# Mutating a minibinder against a Planctomycetota response regulator

The target is a response regulator from Planctomycetota.

Target sequence: MNNILIVDDECQIREVIKFFLEKQGYRIFEASNGFKAIELCKLNEFDAVIADIYMPGMDGIKFIEELLKFSPKTKVIAISGGEQCHFFSSGLPLASAMHRGALYSLKKPINMEELLNIIKEIVVSES

Starting binder sequence: SRLMRKYDELQEVLKKLERFAKEEDFEETDHYRKLLEIFKGQIEEKSVDPDDLLEFMRRTQKRMRKFLRRIQ

Backbone model:
């Protein structure tokens, strides 16, 4: 059973991702912020972590940094903010996440087919 | 095509949900409006299995109807 963690402060986003991933047979854990996500990652091993980098409080880049200090093999999928953030360079936050060790990046609105393909690739490579 | 007809059905279900959310003014309206925006994007991008999305949308409709009965 492959364990996936979803880290996003928006419960609608987590609900949608969870629904489609559970249809594929993944076991889904959720965290609404980086602090809760770190706690879960210390108690569990996840095959993949899907993390929104624009969370209030502990930002997602900081979360990725801290996660990889104690779990450097964990595969991270960074998700950037949606069109509400088009006043910022949409590439800069994703580039920062990739620099800090994220393996994959996606922009909101999330293409679920693309996300599912990324997770499948991660799971196949770990078997 | 068969696939195009499935997306037409999804659009019709989405319109019904949007009318329901607009006509029924309740506290969780913003929650469901946000979820419906996600469904709309998925239909437009054709980014998910349409049978799975239809199942999700019908489950959402059931939840919205349950909530209305509780506040009446």
């Amino acid at each position: 059973m492959n364990n996936i963690l979803i880290v996003d402060d928006e419960c609608q986003i987590r609900e949608v991702i969870k629904f489609f991933l559970e249809k594929q047979g993944y076991r889904i854990f959720e965290a609404s912020n980086g602090f809760k996500a770190i706690e879960l990652c210390k108690l569990n091993e996840f095959d993949a972590v899907i993390a929104d980098i624009y969370m209030p409080g502990m930002d997602g880049i900081k979360f990725i940094e801290e996660l990889l200090k104690f779990s450097p093999k964990t595969k991270v999928i960074a998700i950037s903010g949606g069109e509400q953030c088009h006043f910022f360079s949409s590439g800069l936050p994703l580039a920062s996440a990739m620099h800090r060790g994220a393996l994959y990046s996606l922009k909101k609105p999330i293409n679920m087919e693309e996300l599912l393909n990324i997770i499948k690739e991660i799971v196949v490579s770990e078997s | 095509s068969r696939l195009m007809r499935k997306y037409d059905e999804l659009q019709e279900v989405l319109k019904k949900l949007e009318r329901f959310a607009k006509e029924e003014d309740f506290e969780e309206t913003d929650h469901y409006r946000k979820l419906l925006e996600i469904f709309k994007g998925q239909i437009e991008e054709k980014s998910v299995d349409p049978d799975d999305l239809l199942e999700f949308m019908r489950r959402t409709q059931k939840r919205m109807r349950k909530f209305l009965r509780r506040i009446q």

All structures and binding changes described here are computational predictions, not experimental observations.

## 1. Binder position 48

Per the model, mutating valine 48 to methionine probably impaired recognition of the target, so the starting design remained the reference. From the binder's loop, Val48 had packed against target Phe20 and Met112, whereas methionine reached only Met112. Binder Gln42 gained a hydrogen bond to the target's Ile110 backbone, but binder Asp52 and Phe56 also lost Phe20. The compact valine apparently fitted this hydrophobic patch better.

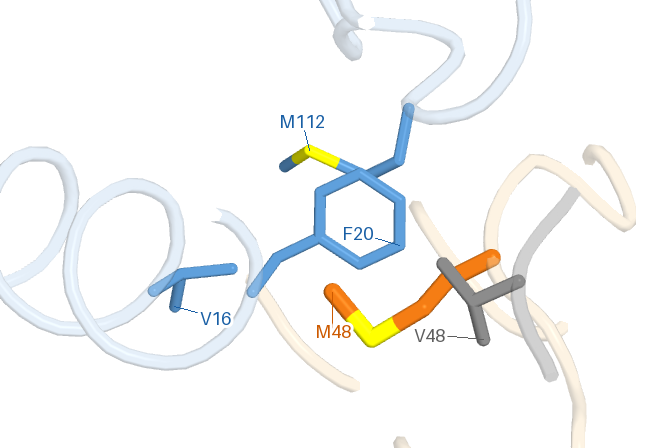
Binder valine 48 to methionine beside target Val16, Phe20 and Met112, with the old side chain gray, the new one orange and target residues blue. Each close-up shows one of several predicted models, with close polar atoms joined by dashes; a bond that most other predictions lack is treated as absent in the text.

## 2. Binder position 31

With histidine 31 mutated to phenylalanine, predicted affinity trailed far behind the reference. His31, in the binder's second helix, had packed on target Gln12 and hydrogen-bonded to it. The variant had no reliable binding pose, possibly because the phenyl ring cannot make that bond.

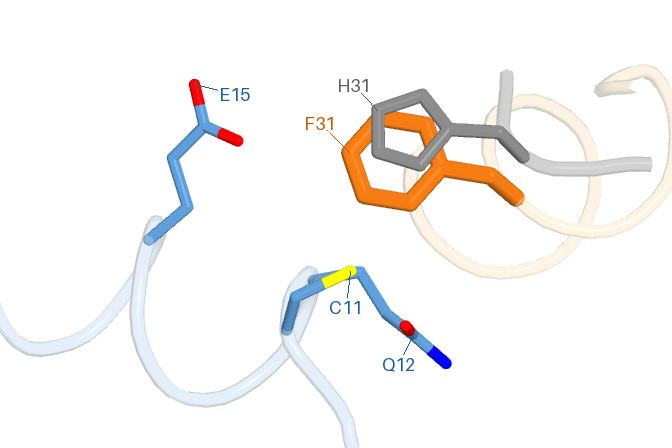
Binder histidine 31 to phenylalanine, with target Cys11, Gln12 and Glu15.

## 3. Binder positions 35, 38 and 63

This variant combined leucine 35 to histidine, isoleucine 38 to methionine and arginine 63 to histidine. The computed verdict was a large loss. In the reference, Leu35 touched target Gln12, Ile38 lay against Gln12, Ile13 and Val16, and Arg63 formed a salt bridge from the third helix to Glu15. The model could not place the variant with confidence, and no single mutation could be blamed.

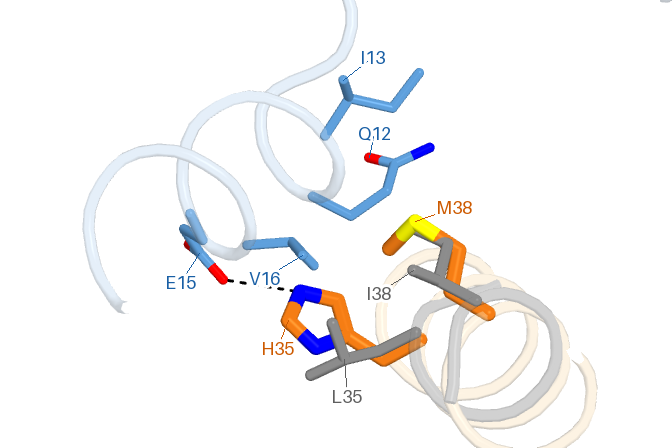
Binder isoleucine 38 to methionine and leucine 35 to histidine, with target Gln12, Ile13, Glu15 and Val16.

## 4. Binder positions 34, 47 and 52

Together, lysine 34 to methionine, serine 47 to alanine and aspartate 52 to glutamate were predicted to impair recognition severely. Lys34 had rested on target Gln12, while Ser47 touched Asn111 and made a main-chain hydrogen bond with Glu113. Asp52 had contacted target Phe20 and paired with Lys23. No convincing complex emerged, and the three effects could not be separated.

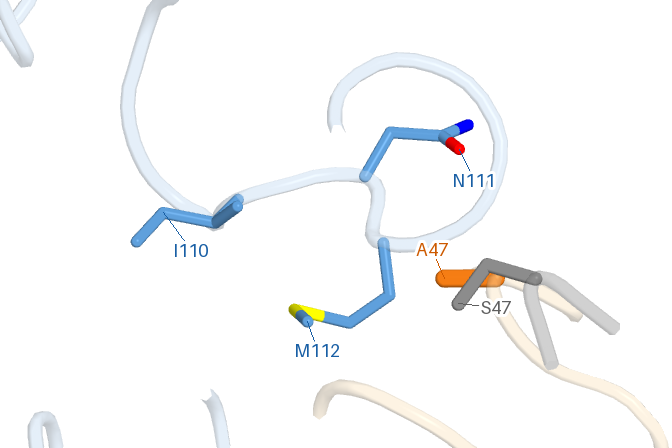
Binder serine 47 to alanine, with target Ile110, Asn111 and Met112.

## 5. Binder position 52

Aspartate 52 to phenylalanine gave an expected affinity far below that of the reference, with no dependable pose. The mutation removed the third-helix carboxylate that paired with target Lys23 and put a bulky ring where the aspartate had met Phe20. Lost charge, crowding or both could have been responsible.

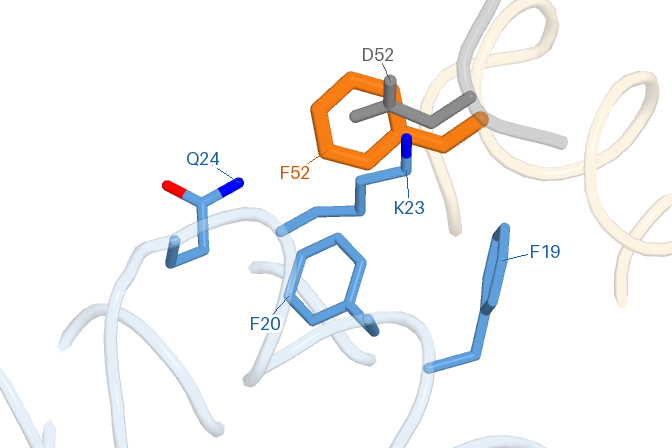
Binder aspartate 52 to phenylalanine, with target Phe19, Phe20, Lys23 and Gln24.

## 6. Binder position 34

For lysine 34 to glutamate, the prediction was a loss. The glutamate kept the lysine's packing on target Gln12 and added a hydrogen bond to it, but brought a negative charge close to target Glu10. Repulsion plausibly outweighed the new bond. Binder Ser47 also slipped off target Asn111.

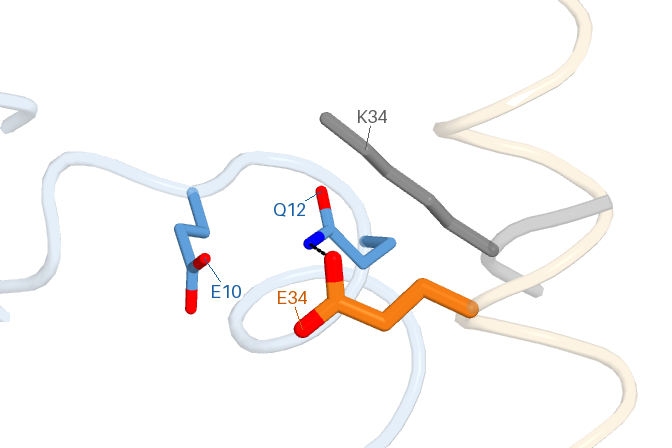
Binder lysine 34 to glutamate, with target Glu10 and Gln12.

## 7. Binder position 38

According to the model, isoleucine 38 to leucine probably enhanced recognition, and this variant became the reference. Both side chains packed from the second helix against target Gln12, Ile13 and Val16, and binder Ser47 lost its packing on Asn111, so the contacts did not explain the gain. Leucine's different branching may have fitted better, and it generally suits a helix well.

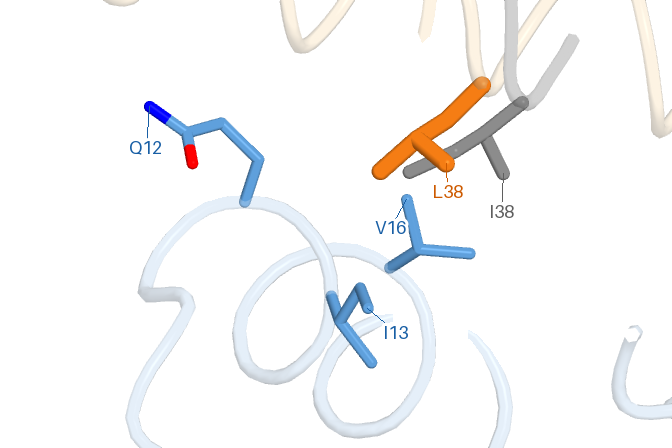
Binder isoleucine 38 to leucine, with target Gln12, Ile13 and Val16.

## 8. Binder position 47

The predicted affinity conferred by serine 47 to aspartate exceeded that of the reference, and the mutation was carried forward alongside Leu38. The serine had only grazed target Asn111, Met112 and Glu113. Aspartate packed on the first two, hydrogen-bonded to the Met112 backbone and made a main-chain hydrogen bond with Glu113. Binder Gln42 also came against target Phe20.

Target Met112 and Glu113 lie at the start of a helix, where backbone NH groups are typically exposed. A short carboxylate is a natural partner for such a site, which may explain the improvement.

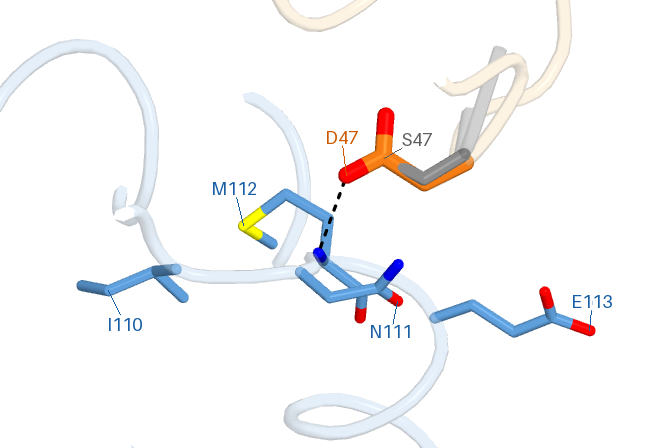
Binder serine 47 to aspartate, with target Ile110, Asn111, Met112 and Glu113.

## 9. Binder position 47

Aspartate 47 to lysine came out as a large computed loss, and the binder no longer settled into a credible pose. Lysine is long, positive and unable to accept a hydrogen bond with its side chain, so it presumably could not replace the aspartate's hold on the target's Met112 backbone.

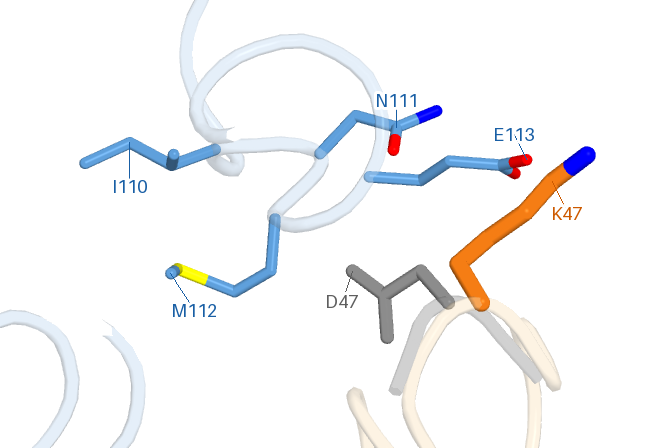
Binder aspartate 47 to lysine, with target Ile110, Asn111, Met112 and Glu113.

## 10. Binder position 3

Per the model, leucine 3 to asparagine probably left recognition intact. This position lay in the binder's first helix, and neither side chain made a lasting contact with the target. The reference kept its leucine.

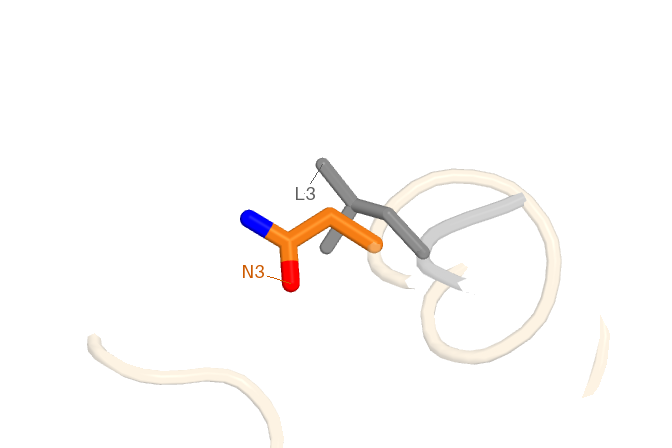
Binder leucine 3 to asparagine, with no target residue near enough to be drawn.

## 11. Binder position 56

With phenylalanine 56 mutated to leucine, modelled affinity fell far short of the reference. The leucine reached from the third helix to the same target residues as the ring had: Glu15, Val16, Phe19 and Phe20. The contacts therefore offered no explanation, although the smaller side chain may have filled the space less well in this particular background.

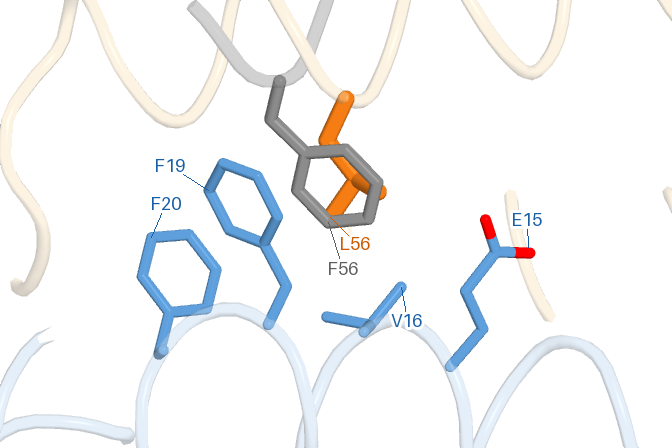
Binder phenylalanine 56 to leucine, with target Glu15, Val16, Phe19 and Phe20.

## 12. Binder position 38

The computed verdict on leucine 38 to phenylalanine was a large loss. The ring kept target Val16 but left Gln12 and Ile13 for Phe20 and Met112. Binder His31 switched its hydrogen bond from target Gln12 to Glu15 and picked up packing on Cys11 and Glu15. Binder Gln42 lost target Phe20, and Asp47 lost Asn111. Such widespread rearrangement suggested that the ring was too bulky for the leucine's place.

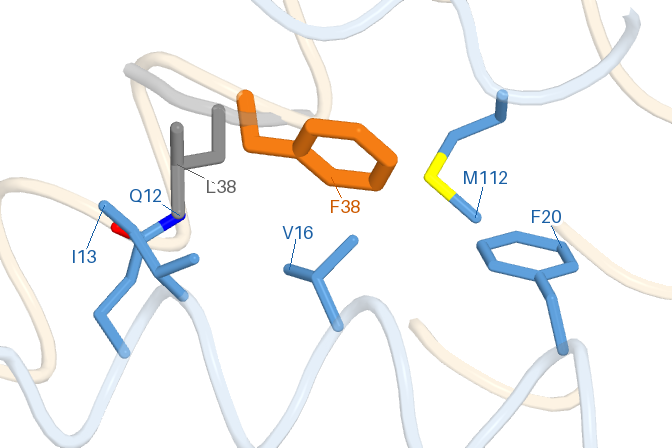
Binder leucine 38 to phenylalanine, with target Gln12, Ile13, Val16, Phe20 and Met112.

## 13. Binder positions 6, 42 and 56

In combination, lysine 6 to alanine, glutamine 42 to histidine and phenylalanine 56 to leucine were predicted to enhance recognition, and all three entered the reference. Position 6, in the first helix, had no stable target contact before or after. In the second helix, His42 packed on target Met112, whereas the glutamine had touched Phe20. Leu56 retained target Val16, Phe19 and Phe20 but gave up Glu15, which binder Leu35 now contacted.

Leu56 alone had fared much worse against the same reference, so its effect depended on one or both companion mutations. His42 seemed the likelier contributor because it was at the interface, but no variant isolated it.

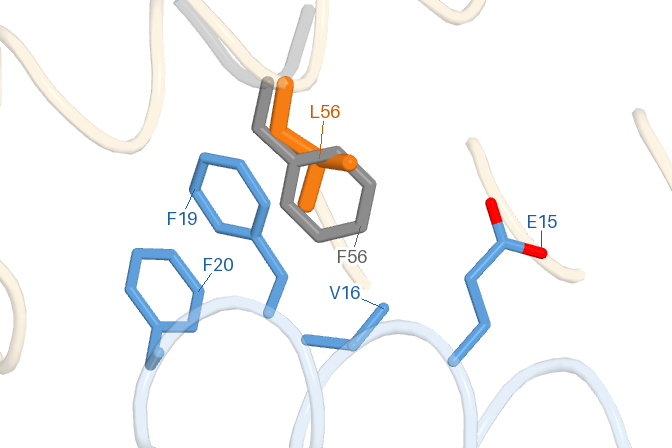
Binder phenylalanine 56 to leucine in the triple variant, with target Glu15, Val16, Phe19 and Phe20.

## 14. Binder positions 34, 47 and 63

Lysine 34 to leucine, aspartate 47 to asparagine and arginine 63 to proline together put the expected affinity far below the reference. The variant could not be positioned reliably. It had changed the lysine on target Gln12, neutralized the carboxylate at the Met112 backbone and removed the arginine paired with Glu15, introducing a helix-breaking proline. Any of these could have contributed.

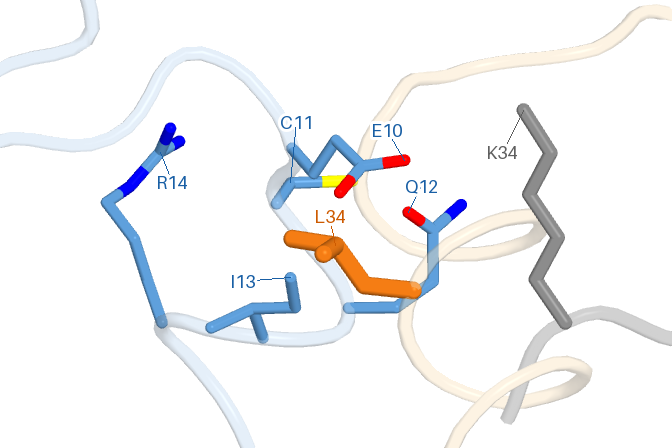
Binder lysine 34 to leucine, with the variant laid onto the earlier design's pose near target Glu10, Gln12 and Ile13.

## 15. Binder position 55

Glutamate 55 to glutamine was judged a large loss by the model. This third-helix position still packed on target Phe19, but its salt bridge to Lys23 became a neutral hydrogen bond. Binder Asp52, unpaired with Lys23 in the current reference, regained that salt bridge, while Leu56 lost target Phe20. With the side chain's shape nearly unchanged, the missing charge was the likely cause.

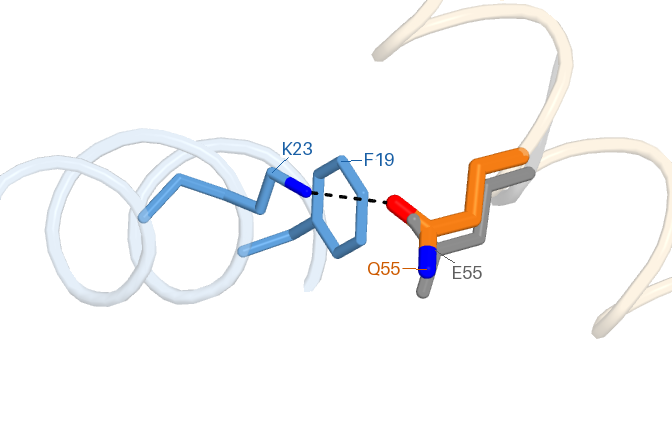
Binder glutamate 55 to glutamine, with target Phe19 and Lys23.

## 16. Binder position 38

In the model, leucine 38 to arginine probably impaired recognition. Arginine still packed on target Gln12 and Ile13 and formed a salt bridge with Glu10, but it lost Val16, and binder Leu35 lost target Glu15. The new ion pair apparently did not make up for the leucine's hydrophobic fit.

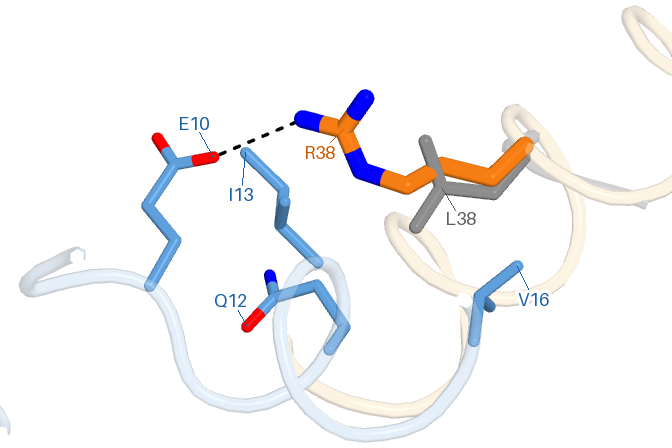
Binder leucine 38 to arginine, with target Glu10, Gln12, Ile13 and Val16.

## 17. Binder position 58

With arginine 58 mutated to glutamine, predicted affinity roughly equalled that of the reference, which was retained. Although position 58 belonged to the third helix, neither side chain engaged the target consistently, so its charge seemed to matter little.

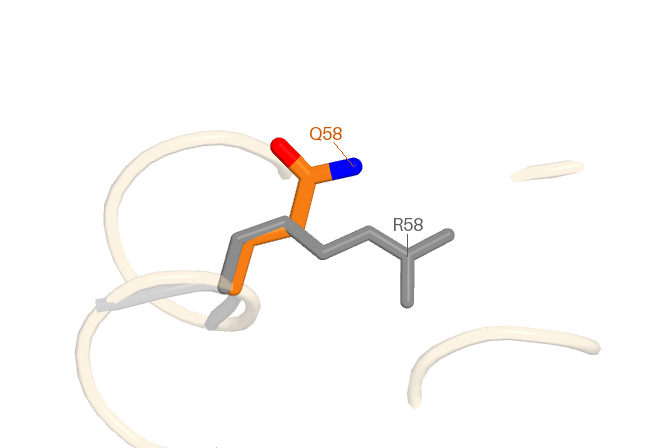
Binder arginine 58 to glutamine, with no target residue within drawing range.

## 18. Binder position 47

For aspartate 47 to isoleucine, the model returned a large loss. Isoleucine packed on target Pro109 and Asn111, but both hydrogen bonds to the backbone at Met112 and Glu113 disappeared. Binder Leu38, His42 and Leu53 also lost target Val16, Met112 and Phe20, respectively. New polar contacts from binder His31 to Glu15 and Asp52 to Lys23 did not compensate. The aspartate's anchoring of the loop seemed to support packing well beyond its own site.

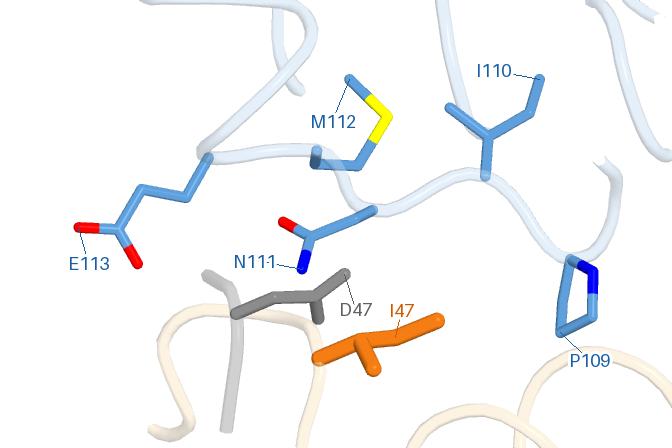
Binder aspartate 47 to isoleucine, with target Pro109, Ile110, Asn111, Met112 and Glu113.

## 19. Binder position 34

On its own, lysine 34 to leucine was predicted to impair recognition severely, and it left no trustworthy pose. This mutation was thus sufficient to produce a loss like that of variant 14, leaving the effects of Asn47 and Pro63 unknown. The lysine's only contact had been packing on target Gln12. Since glutamate also did worse here, a positive charge near target Glu10 may have helped, although no salt bridge appeared.

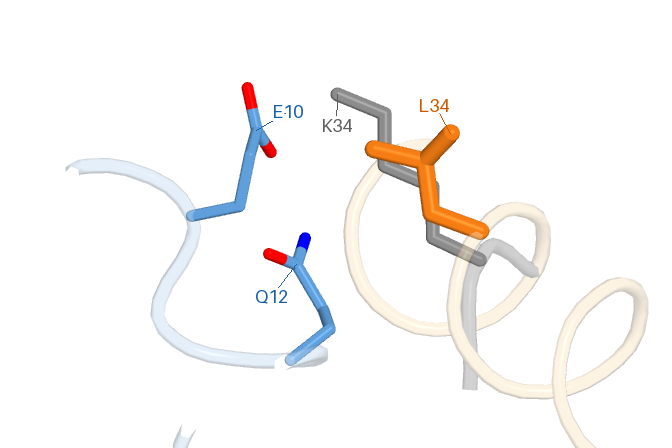
Binder lysine 34 to leucine, with target Glu10 and Gln12.

## The final design and what this target wants

Variant 13 was the best overall, with a confidently modelled interface and predicted binding far better than that of the starting design. It carried Ala6, Leu38, His42, Asp47 and Leu56.

Final binder sequence: SRLMRAYDELQEVLKKLERFAKEEDFEETDHYRKLLELFKGHIEEKDVDPDDLLELMRRTQKRMRKFLRRIQ

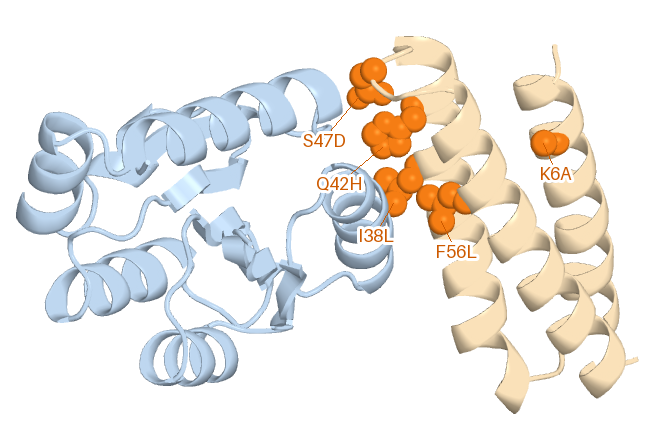
The final complex, with the target pale blue, the binder pale orange and side chains that differ from the start shown as orange spheres.

The predictions favored moderately sized side chains against the target's hydrophobic patch of Ile13, Val16, Phe19, Phe20 and Met112. Binder Leu38, His42, Val48, Leu53 and Leu56 covered this surface, although Leu56 was favored only in the company of His42 and Ala6.

Around that patch, they favored specific polar partners. Binder Asp47 held the target backbone at Met112 and Glu113, Glu55 paired with Lys23, and His31 hydrogen-bonded to Gln12, with Lys34 and Leu35 packed alongside. Binder Asp52 lay against target Phe20 and Lys23. Arg63 paired with target Glu15 but, like Leu35, was never mutated alone.

The predictions argued against phenylalanine at binder positions 31, 38 or 52, arginine at 38 and methionine at 48. They also disfavored giving up the positive charge at 34 or the carboxylates at 47 and 55, even where the replacement made new contacts.